User: The target is the small ribosomal subunit protein uS8 from Candidatus Purcelliella pentastirinorum, and the binder is a 65-residue minibinder.

Target sequence: MLIMSLHDPISDMLVSINNGQKSNKTLIFVPNSNIKRNILLVLKNEGYIIDFEPNGYFIKIFLKYFNNKSVIEYIKRVSSPGLRVYKPSNQLPKVLSGLGIAIVSTSQGIMTDKDARKRRIGGEIICYIA

Starting binder: SPAEKKFKAEQMLIAVFNNVDLTDKEIDKAIKGFEKVKDEKELMKLMKKVLSEENYQKAKEVLAQ

Backbone model:
């Protein structure tokens, strides 16, 4: 928590998801924000979480498991407030040779590396998910 | 400021939600009641009102860390 107090709310959410999965929780809560909702929408559409429900001050995140193991196996925060990481479309990384995703913040919204490549746009690499 | 006090209370309630095994009913009541909470003191009153005694004590322990 103290390291996260450098005010990286995205990293705080990713840590909460990881910790919740390690504890086999079905539901966790994080503070609500626009960027978090957009990231969670990508996670839901890619099948990494069951769902999320914004509620004013909170977001309920419904964690997903398969065969008693979390669907999300690996989370890495890439860009941070102190060191942003931007890549053009032709340099967007493939996570685990395409078995995972990079979540990219672009001028057209938050999307996967695959979608950003298809649109030929680059952006800030928020995190890797596998 | 009033917004900062509300935000702090929000963070406290989230810590409780994520670290105490509350029932669905307790969670729903806390979310509904949080709308009118303005600071930490009012949050503690809300939790004392809507949580079981056992879960209220667990919440206090979580927040003392």
């Amino acid at each position: 928590m103290l390291i996260m107090s450098l005010h990286d709310p995205i990293s705080d959410m990713l840590v909460s998801i990881n910790n919740g999965q390690k504890s086999n929780k079905t539901l966790i809560f994080v503070p609500n924000s626009n960027i978090k909702r957009n990231i969670l929408l990508v996670l839901k559409n890619e099948g990494y979480i069951i769902d999320f429900e914004p509620n004013g001050y909170f977001i309920k995140i419904f964690l997903k498991y398969f065969n008693n193991k979390s669907v999300i196996e690996y989370i890495k925060r890439v860009s941070s407030p102190g060191l942003r990481v931007y890549k053009p479309s032709n340099q967007l990384p493939k996570v685990l040779s395409g078995l995972g995703i990079a979540i990219v913040s672009t001028s057209q919204g938050i999307m996967t590396d695959k979608d950003a490549r298809k649109r030929r746009i680059g952006g800030e690499i928020i995190c890797y998910i596998a | 400021s009033p917004a900062e006090k509300k935000f702090k209370a929000e963070q406290m309630l989230i810590a409780v939600f994520n670290n105490v095994d509350l029932t669905d009913k307790e969670i729903d009541k806390a979310i509904k009641g949080f709308e009118k909470v303005k600071d930490e003191k009012e949050l503690m009153k809300l939790m004392k009102k809507v949580l079981s005694e056992e879960n209220y004590q667990k919440a206090k322990e979580v927040l003392a860390q």

What does the site look like?

Model: It centres on the target's Phe29, Val30, Pro31, Asn55 and Phe58, all in strands, with Lys25 and Tyr57 in loops. The binder's first two helices lie against this largely nonpolar surface. Every structure and outcome here is computed, with nothing measured in a lab.

User: True or false: changing the binder's phenylalanine 17 to tyrosine and aspartate 28 to leucine weakens predicted binding.

Model: True, it is predicted to bind less tightly. In the parent sequence, Phe17 in helix 1 rests on the target's Phe29, while Asp28 in helix 2 only grazes the target's Lys60. The mutant has no reliable pose, and either change could be responsible.

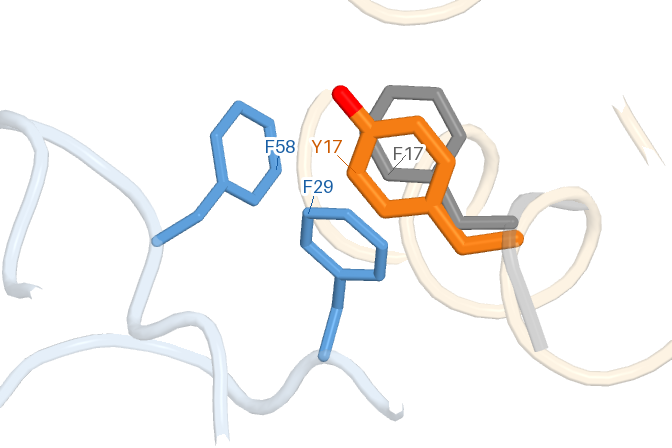
Phenylalanine 17 to tyrosine, laid onto the parent's pose near target Phe29 and Phe58, with the old side chain gray, the new one orange and target residues blue. In every panel, a dashed line is a polar contact in that particular model; the text counts only contacts that most of the models share.

User: Is isoleucine 27 to proline enhancing, neutral or detrimental?

Model: Neutral, by prediction. Proline keeps the contact that this helix 2 isoleucine makes with the target's Phe29. It often disrupts helices, but seems tolerated here. The parent sequence stays.

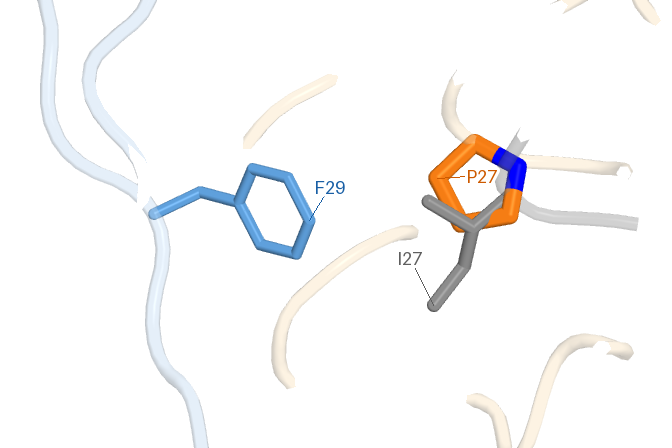
Isoleucine 27 to proline, beside target Phe29.

User: What's the verdict on glutamate 10 to tyrosine?

Model: Unfavourable, with weaker predicted binding. Glu10 in helix 1 lies against the target's Tyr57 and Phe58. Another ring might seem a natural partner for them, but no dependable pose emerges, perhaps because tyrosine is too bulky and rigid for the space.

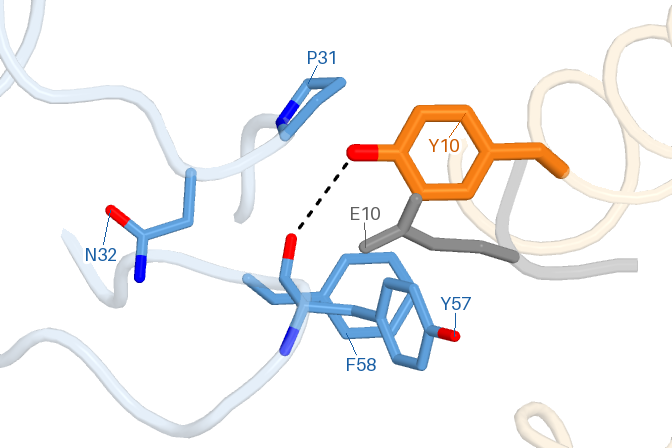
Glutamate 10 to tyrosine, with target Pro31, Asn32, Tyr57 and Phe58.

User: Is the phenylalanine 17 to tryptophan mutant predicted to bind more strongly?

Model: No, it is predicted to bind more weakly. Tryptophan is still aromatic, yet the mutant cannot be placed with confidence. Its larger double ring may not fit where phenylalanine meets the target's Phe29.

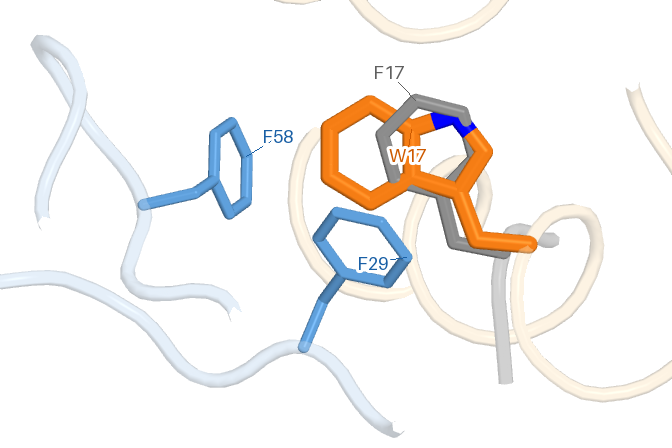
Phenylalanine 17 to tryptophan, near target Phe29 and Phe58.

User: Predict the consequence of isoleucine 31 to histidine for target engagement.

Model: Weaker engagement is expected. Ile31 in helix 2 touches the target's Asn55, and with histidine the pose becomes uncertain. A stiff, polar ring may be a poor substitute for an aliphatic chain here.

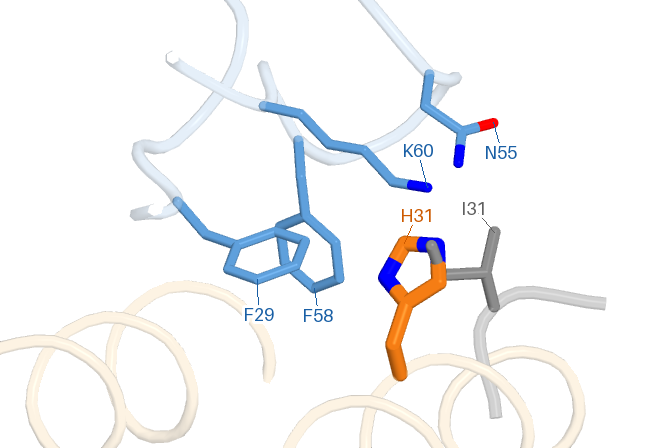
Isoleucine 31 to histidine, among target Phe29, Asn55, Phe58 and Lys60.

User: Can phenylalanine 34 to methionine be regarded as beneficial?

Model: No, it is predicted to be inconsequential. Phe34 in helix 2 meets the target's Tyr57 and Phe58, whereas methionine keeps only Tyr57. A flexible nonpolar chain apparently does enough, but the parent sequence is retained.

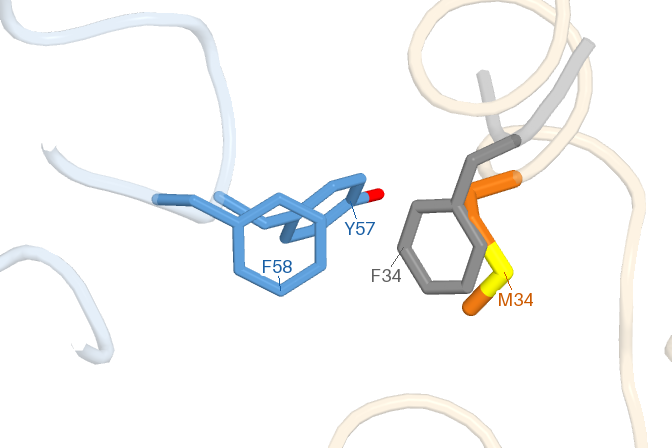
Phenylalanine 34 to methionine, beside target Tyr57 and Phe58.

User: True or false: the asparagine 18 to lysine mutant binds less tightly than the parent sequence.

Model: True, according to the prediction. Asn18 in helix 1 hydrogen-bonds through its backbone to the target's Lys25, and also bonds to the backbone of the target's Phe29. The mutant has no trustworthy pose. Lysine probably cannot reproduce the short amide's geometry, and it brings positive charge near Lys25.

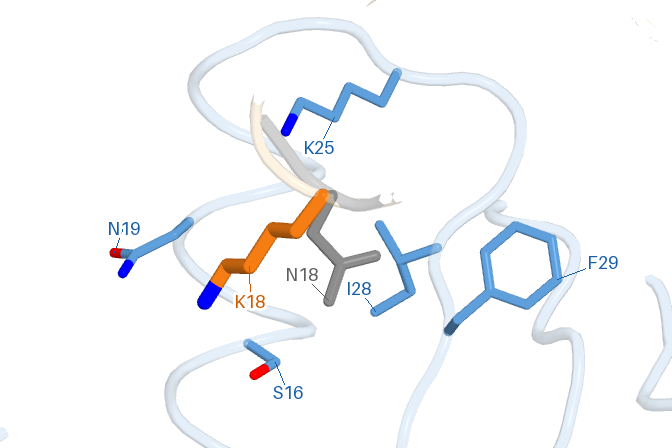
Asparagine 18 to lysine, laid onto the parent's pose near target Lys25, Ile28 and Phe29.

User: How would you classify phenylalanine 17 to tyrosine on its own?

Model: Detrimental to predicted affinity. The pose is again unresolved, so this change does harm even without Leu28. Tyrosine adds only a hydroxyl, which suggests that the spot by the target's Phe29 lacks either room or a partner for that group.

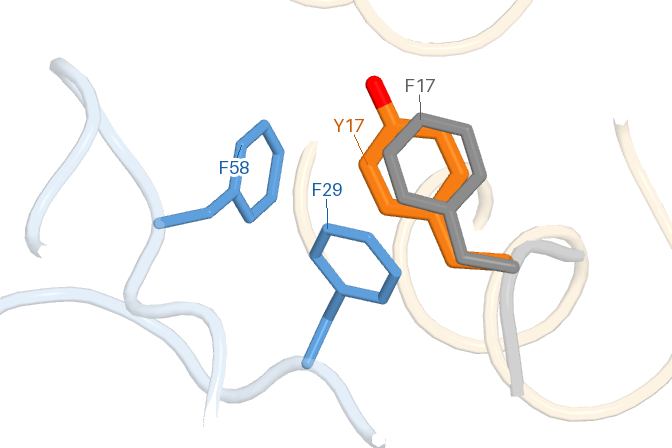
Phenylalanine 17 to tyrosine, near target Phe29 and Phe58.

User: What's the verdict on isoleucine 14 to serine with asparagine 18 to alanine?

Model: Unfavourable: predicted binding weakens. Ile14 in helix 1 covers the target's Val30, Pro31 and Phe58. Serine offers little nonpolar surface, and alanine has no side chain able to hydrogen-bond as Asn18 can. No convincing pose remains, though the two effects cannot be separated.

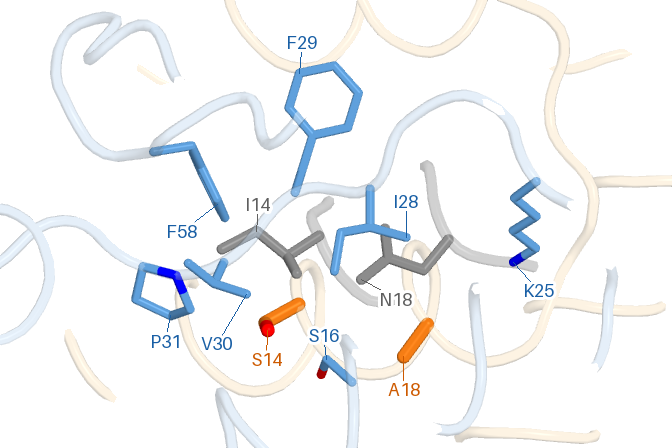
Isoleucine 14 to serine and asparagine 18 to alanine, with target Lys25, Phe29, Val30, Pro31 and Phe58.

User: Does phenylalanine 17 to asparagine with aspartate 28 to arginine give stronger predicted binding?

Model: No, it appears weaker, and the pose is unreliable. Asparagine removes the ring that meets the target's Phe29, while arginine puts positive charge near the target's Lys60. The first fits the sensitivity of position 17, but either could contribute.

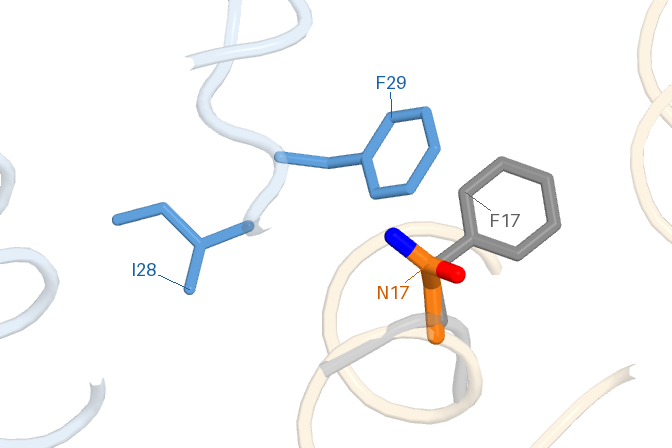
Phenylalanine 17 to asparagine, laid onto the parent's pose near target Ile28 and Phe29.

User: Predict what isoleucine 27 to tyrosine does to engagement.

Model: Probably nothing, so the parent sequence stands. Tyrosine leans on the target's Phe29 just as isoleucine and proline do. With three such different shapes accepted, this position seems undemanding.

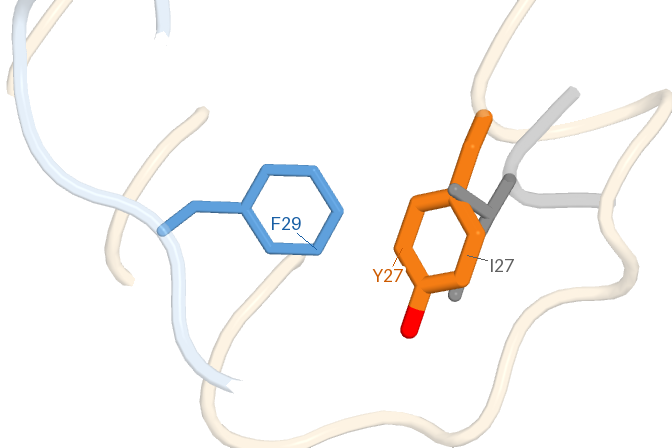
Isoleucine 27 to tyrosine, beside target Phe29.

User: Is asparagine 18 to arginine beneficial?

Model: No, it is predicted to be detrimental, with no settled pose. Arginine has plenty of hydrogen-bond donors, but like lysine it is long and positive. The backbone of the target's Phe29 seems to call for a compact partner.

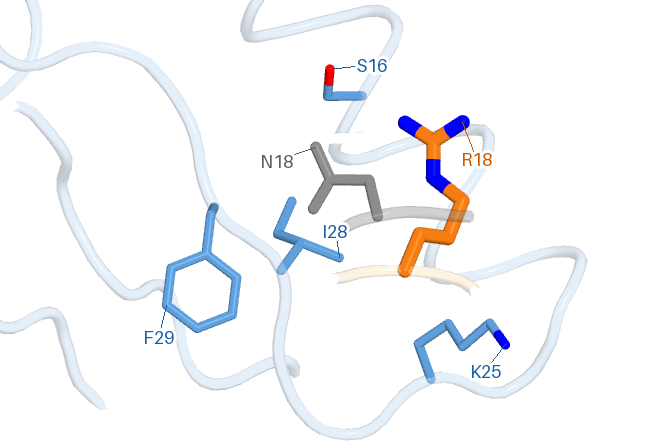
Asparagine 18 to arginine, near target Lys25, Ile28 and Phe29.

User: True or false: asparagine 19 to glutamate loosens binding.

Model: False; predicted binding is roughly equal. Asn19 in helix 1 hardly reaches the target's Lys25, whereas glutamate forms a salt bridge with it. The binder's Glu35 also picks up the target's Tyr57. The charge pair may earn little because water competes for it, and the change is not kept.

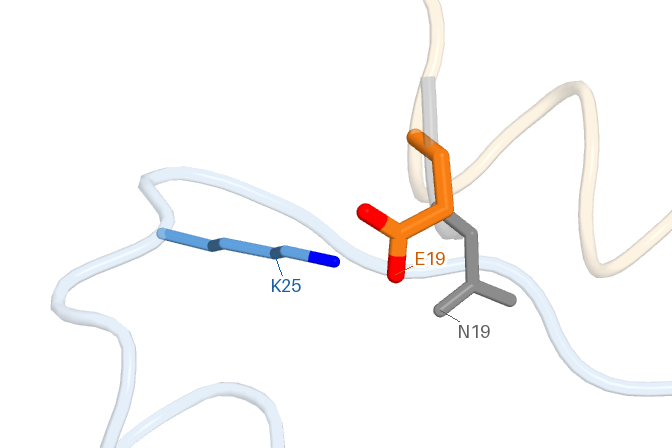
Asparagine 19 to glutamate, beside target Lys25.

User: Classify isoleucine 31 to methionine: enhancing, neutral or detrimental?

Model: Enhancing, by prediction, and it becomes the parent sequence. Isoleucine touches only the target's Asn55, while methionine also reaches Phe58 and Lys60. The pose shifts, bringing the binder's Phe7 against the target's Leu6, and its Gln11 against the target's Met4. A long, flexible nonpolar chain can plausibly settle where histidine cannot, though the shift may supply part of the gain.

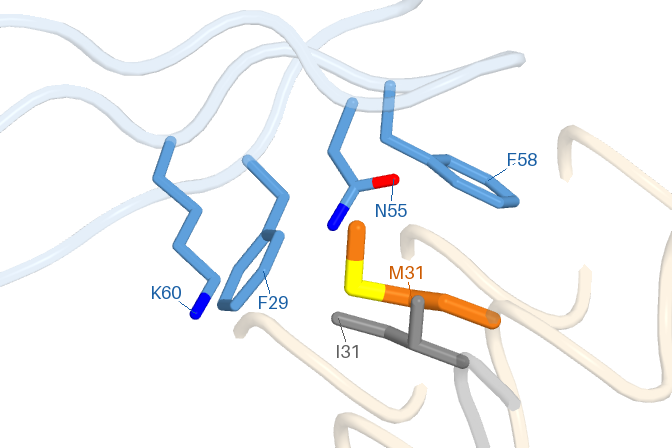
Isoleucine 31 to methionine, among target Phe29, Asn55, Phe58 and Lys60.

User: What's the verdict on glutamine 11 to histidine?

Model: Favourable: predicted binding improves, and His11 joins Met31 in the parent sequence. Gln11 in helix 1 touches the target's Met4 and hydrogen-bonds to its backbone. Histidine gives that up to lie against the target's Pro31. The binder's Glu10 also gains contact with Tyr57, and its Ile14 with Phe29. Ring against proline is a common pairing, and may seat the helix better.

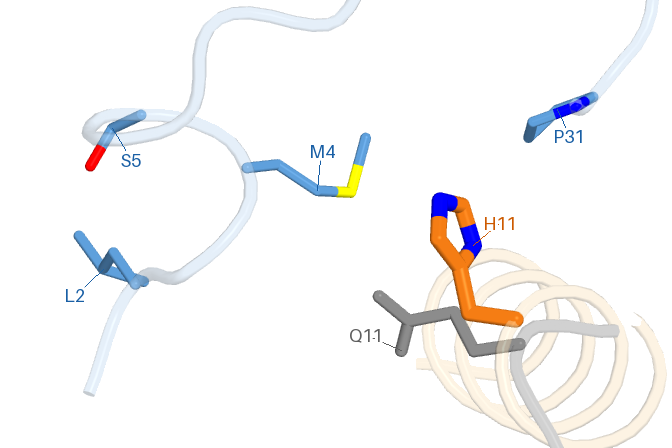
Glutamine 11 to histidine, with target Leu2, Met4, Ser5 and Pro31.

User: Is a mutant with glutamate 10 to arginine and phenylalanine 34 to glutamate predicted to bind more strongly?

Model: No, it is predicted to bind far more weakly. Arg10 still touches the target's Tyr57, but Glu34 keeps only Phe58 of the two rings that Phe34 meets. The binder's Lys6 loses Tyr57 too, and its Ile14 loses Val30. Replacing a nonpolar side chain with a charge against these rings is a plausible cause, although arginine may share the blame.

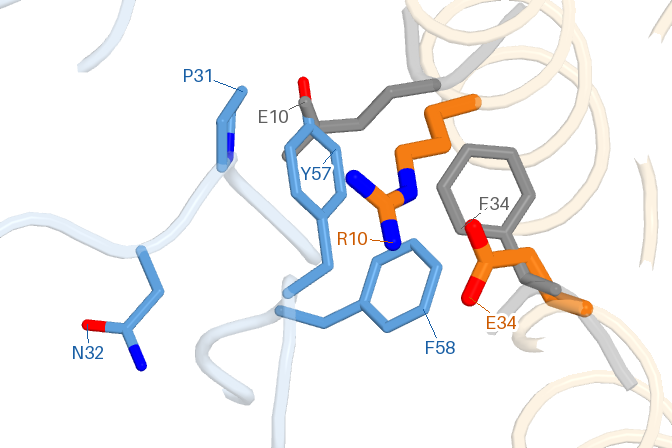
Glutamate 10 to arginine and phenylalanine 34 to glutamate, with target Pro31, Asn32, Tyr57 and Phe58.

User: Predict the consequence of leucine 13 to isoleucine with methionine 31 to serine.

Model: Much weaker engagement is expected. Ile13 in helix 1 keeps leucine's contact with the target's Phe58, but Ser31 retains only Phe58, losing Asn55 and Lys60. The binder's His11 comes off Pro31, and its Ile14 off Phe29 and Val30. New contacts do not compensate: binder Phe7 meets Ser5, and binder Glu10 touches Pro31 and hydrogen-bonds to Tyr57. Serine's short reach is the likelier problem, but neither change is tested alone.

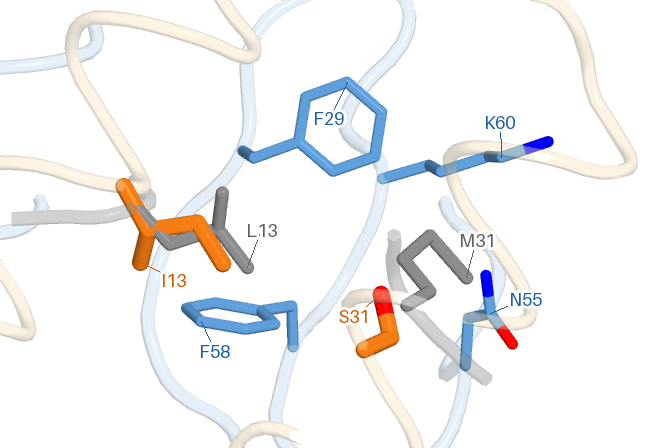
Methionine 31 to serine and leucine 13 to isoleucine, with target Phe29, Asn55, Phe58 and Lys60.

User: Can glutamate 10 to leucine with tyrosine 56 to phenylalanine be regarded as beneficial?

Model: Yes, it is predicted to be beneficial, and both are carried forward. Glu10 touches only the target's Tyr57 in this parent sequence, while leucine nestles against Pro31, Tyr57 and Phe58. A medium-sized nonpolar chain may suit this patch better than a charge or tyrosine's large ring. The binder's position 56, in helix 4, makes no lasting target contact either way. That points toward leucine, without isolating its effect.

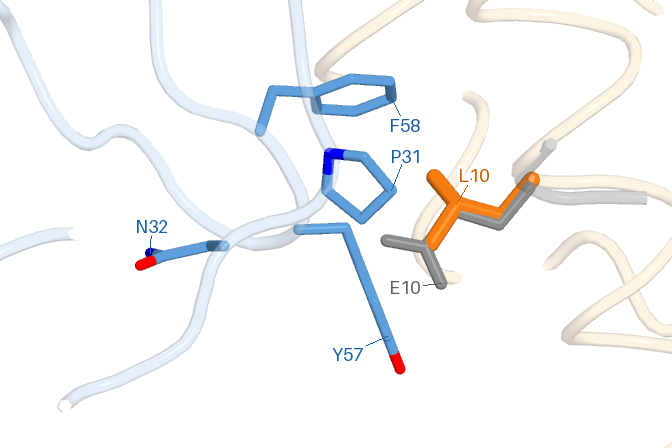
Glutamate 10 to leucine, with target Pro31, Asn32, Tyr57 and Phe58.

User: Which design is best overall?

Model: That last mutant, which carries Leu10, His11, Met31 and Phe56. It has a confidently modelled interface and is predicted to bind far better than the starting design.

Final sequence: SPAEKKFKALHMLIAVFNNVDLTDKEIDKAMKGFEKVKDEKELMKLMKKVLSEENFQKAKEVLAQ

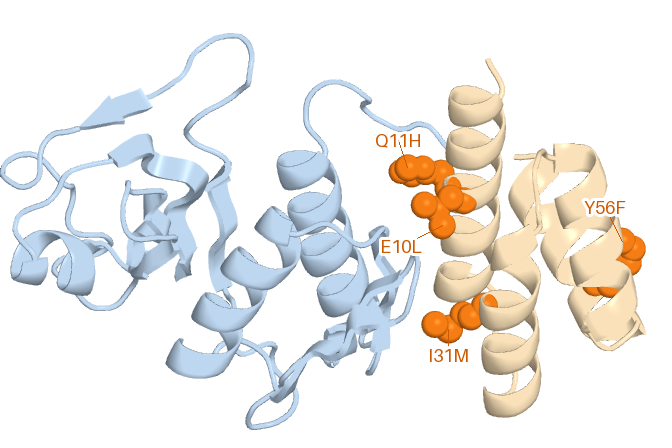
The whole final complex, with the target pale blue, the binder pale orange and side chains that differ from the start as orange spheres.

User: So what does this target want from a binder?

Model: The predictions favour well-fitted nonpolar cover over the target's Phe29, Val30, Pro31, Tyr57 and Phe58. On the binder's helix 1, that means leucine at 10, a histidine ring at 11 against Pro31, leucine at 13, isoleucine at 14 and phenylalanine at 17, with Asn18 hydrogen-bonding to the target's backbone. On helix 2, they favour methionine's reach at 31 and a nonpolar side chain at 34, either phenylalanine or methionine. Position 27 is permissive, and a salt bridge from 19 adds no clear predicted benefit.

They disfavour tyrosine at 10, tyrosine or tryptophan at 17, long positive side chains at 18, and histidine at 31. Small polar residues at 14, 17 or 31, alanine at 18, arginine at 10 and glutamate at 34 also look best avoided, though that evidence comes only from paired changes.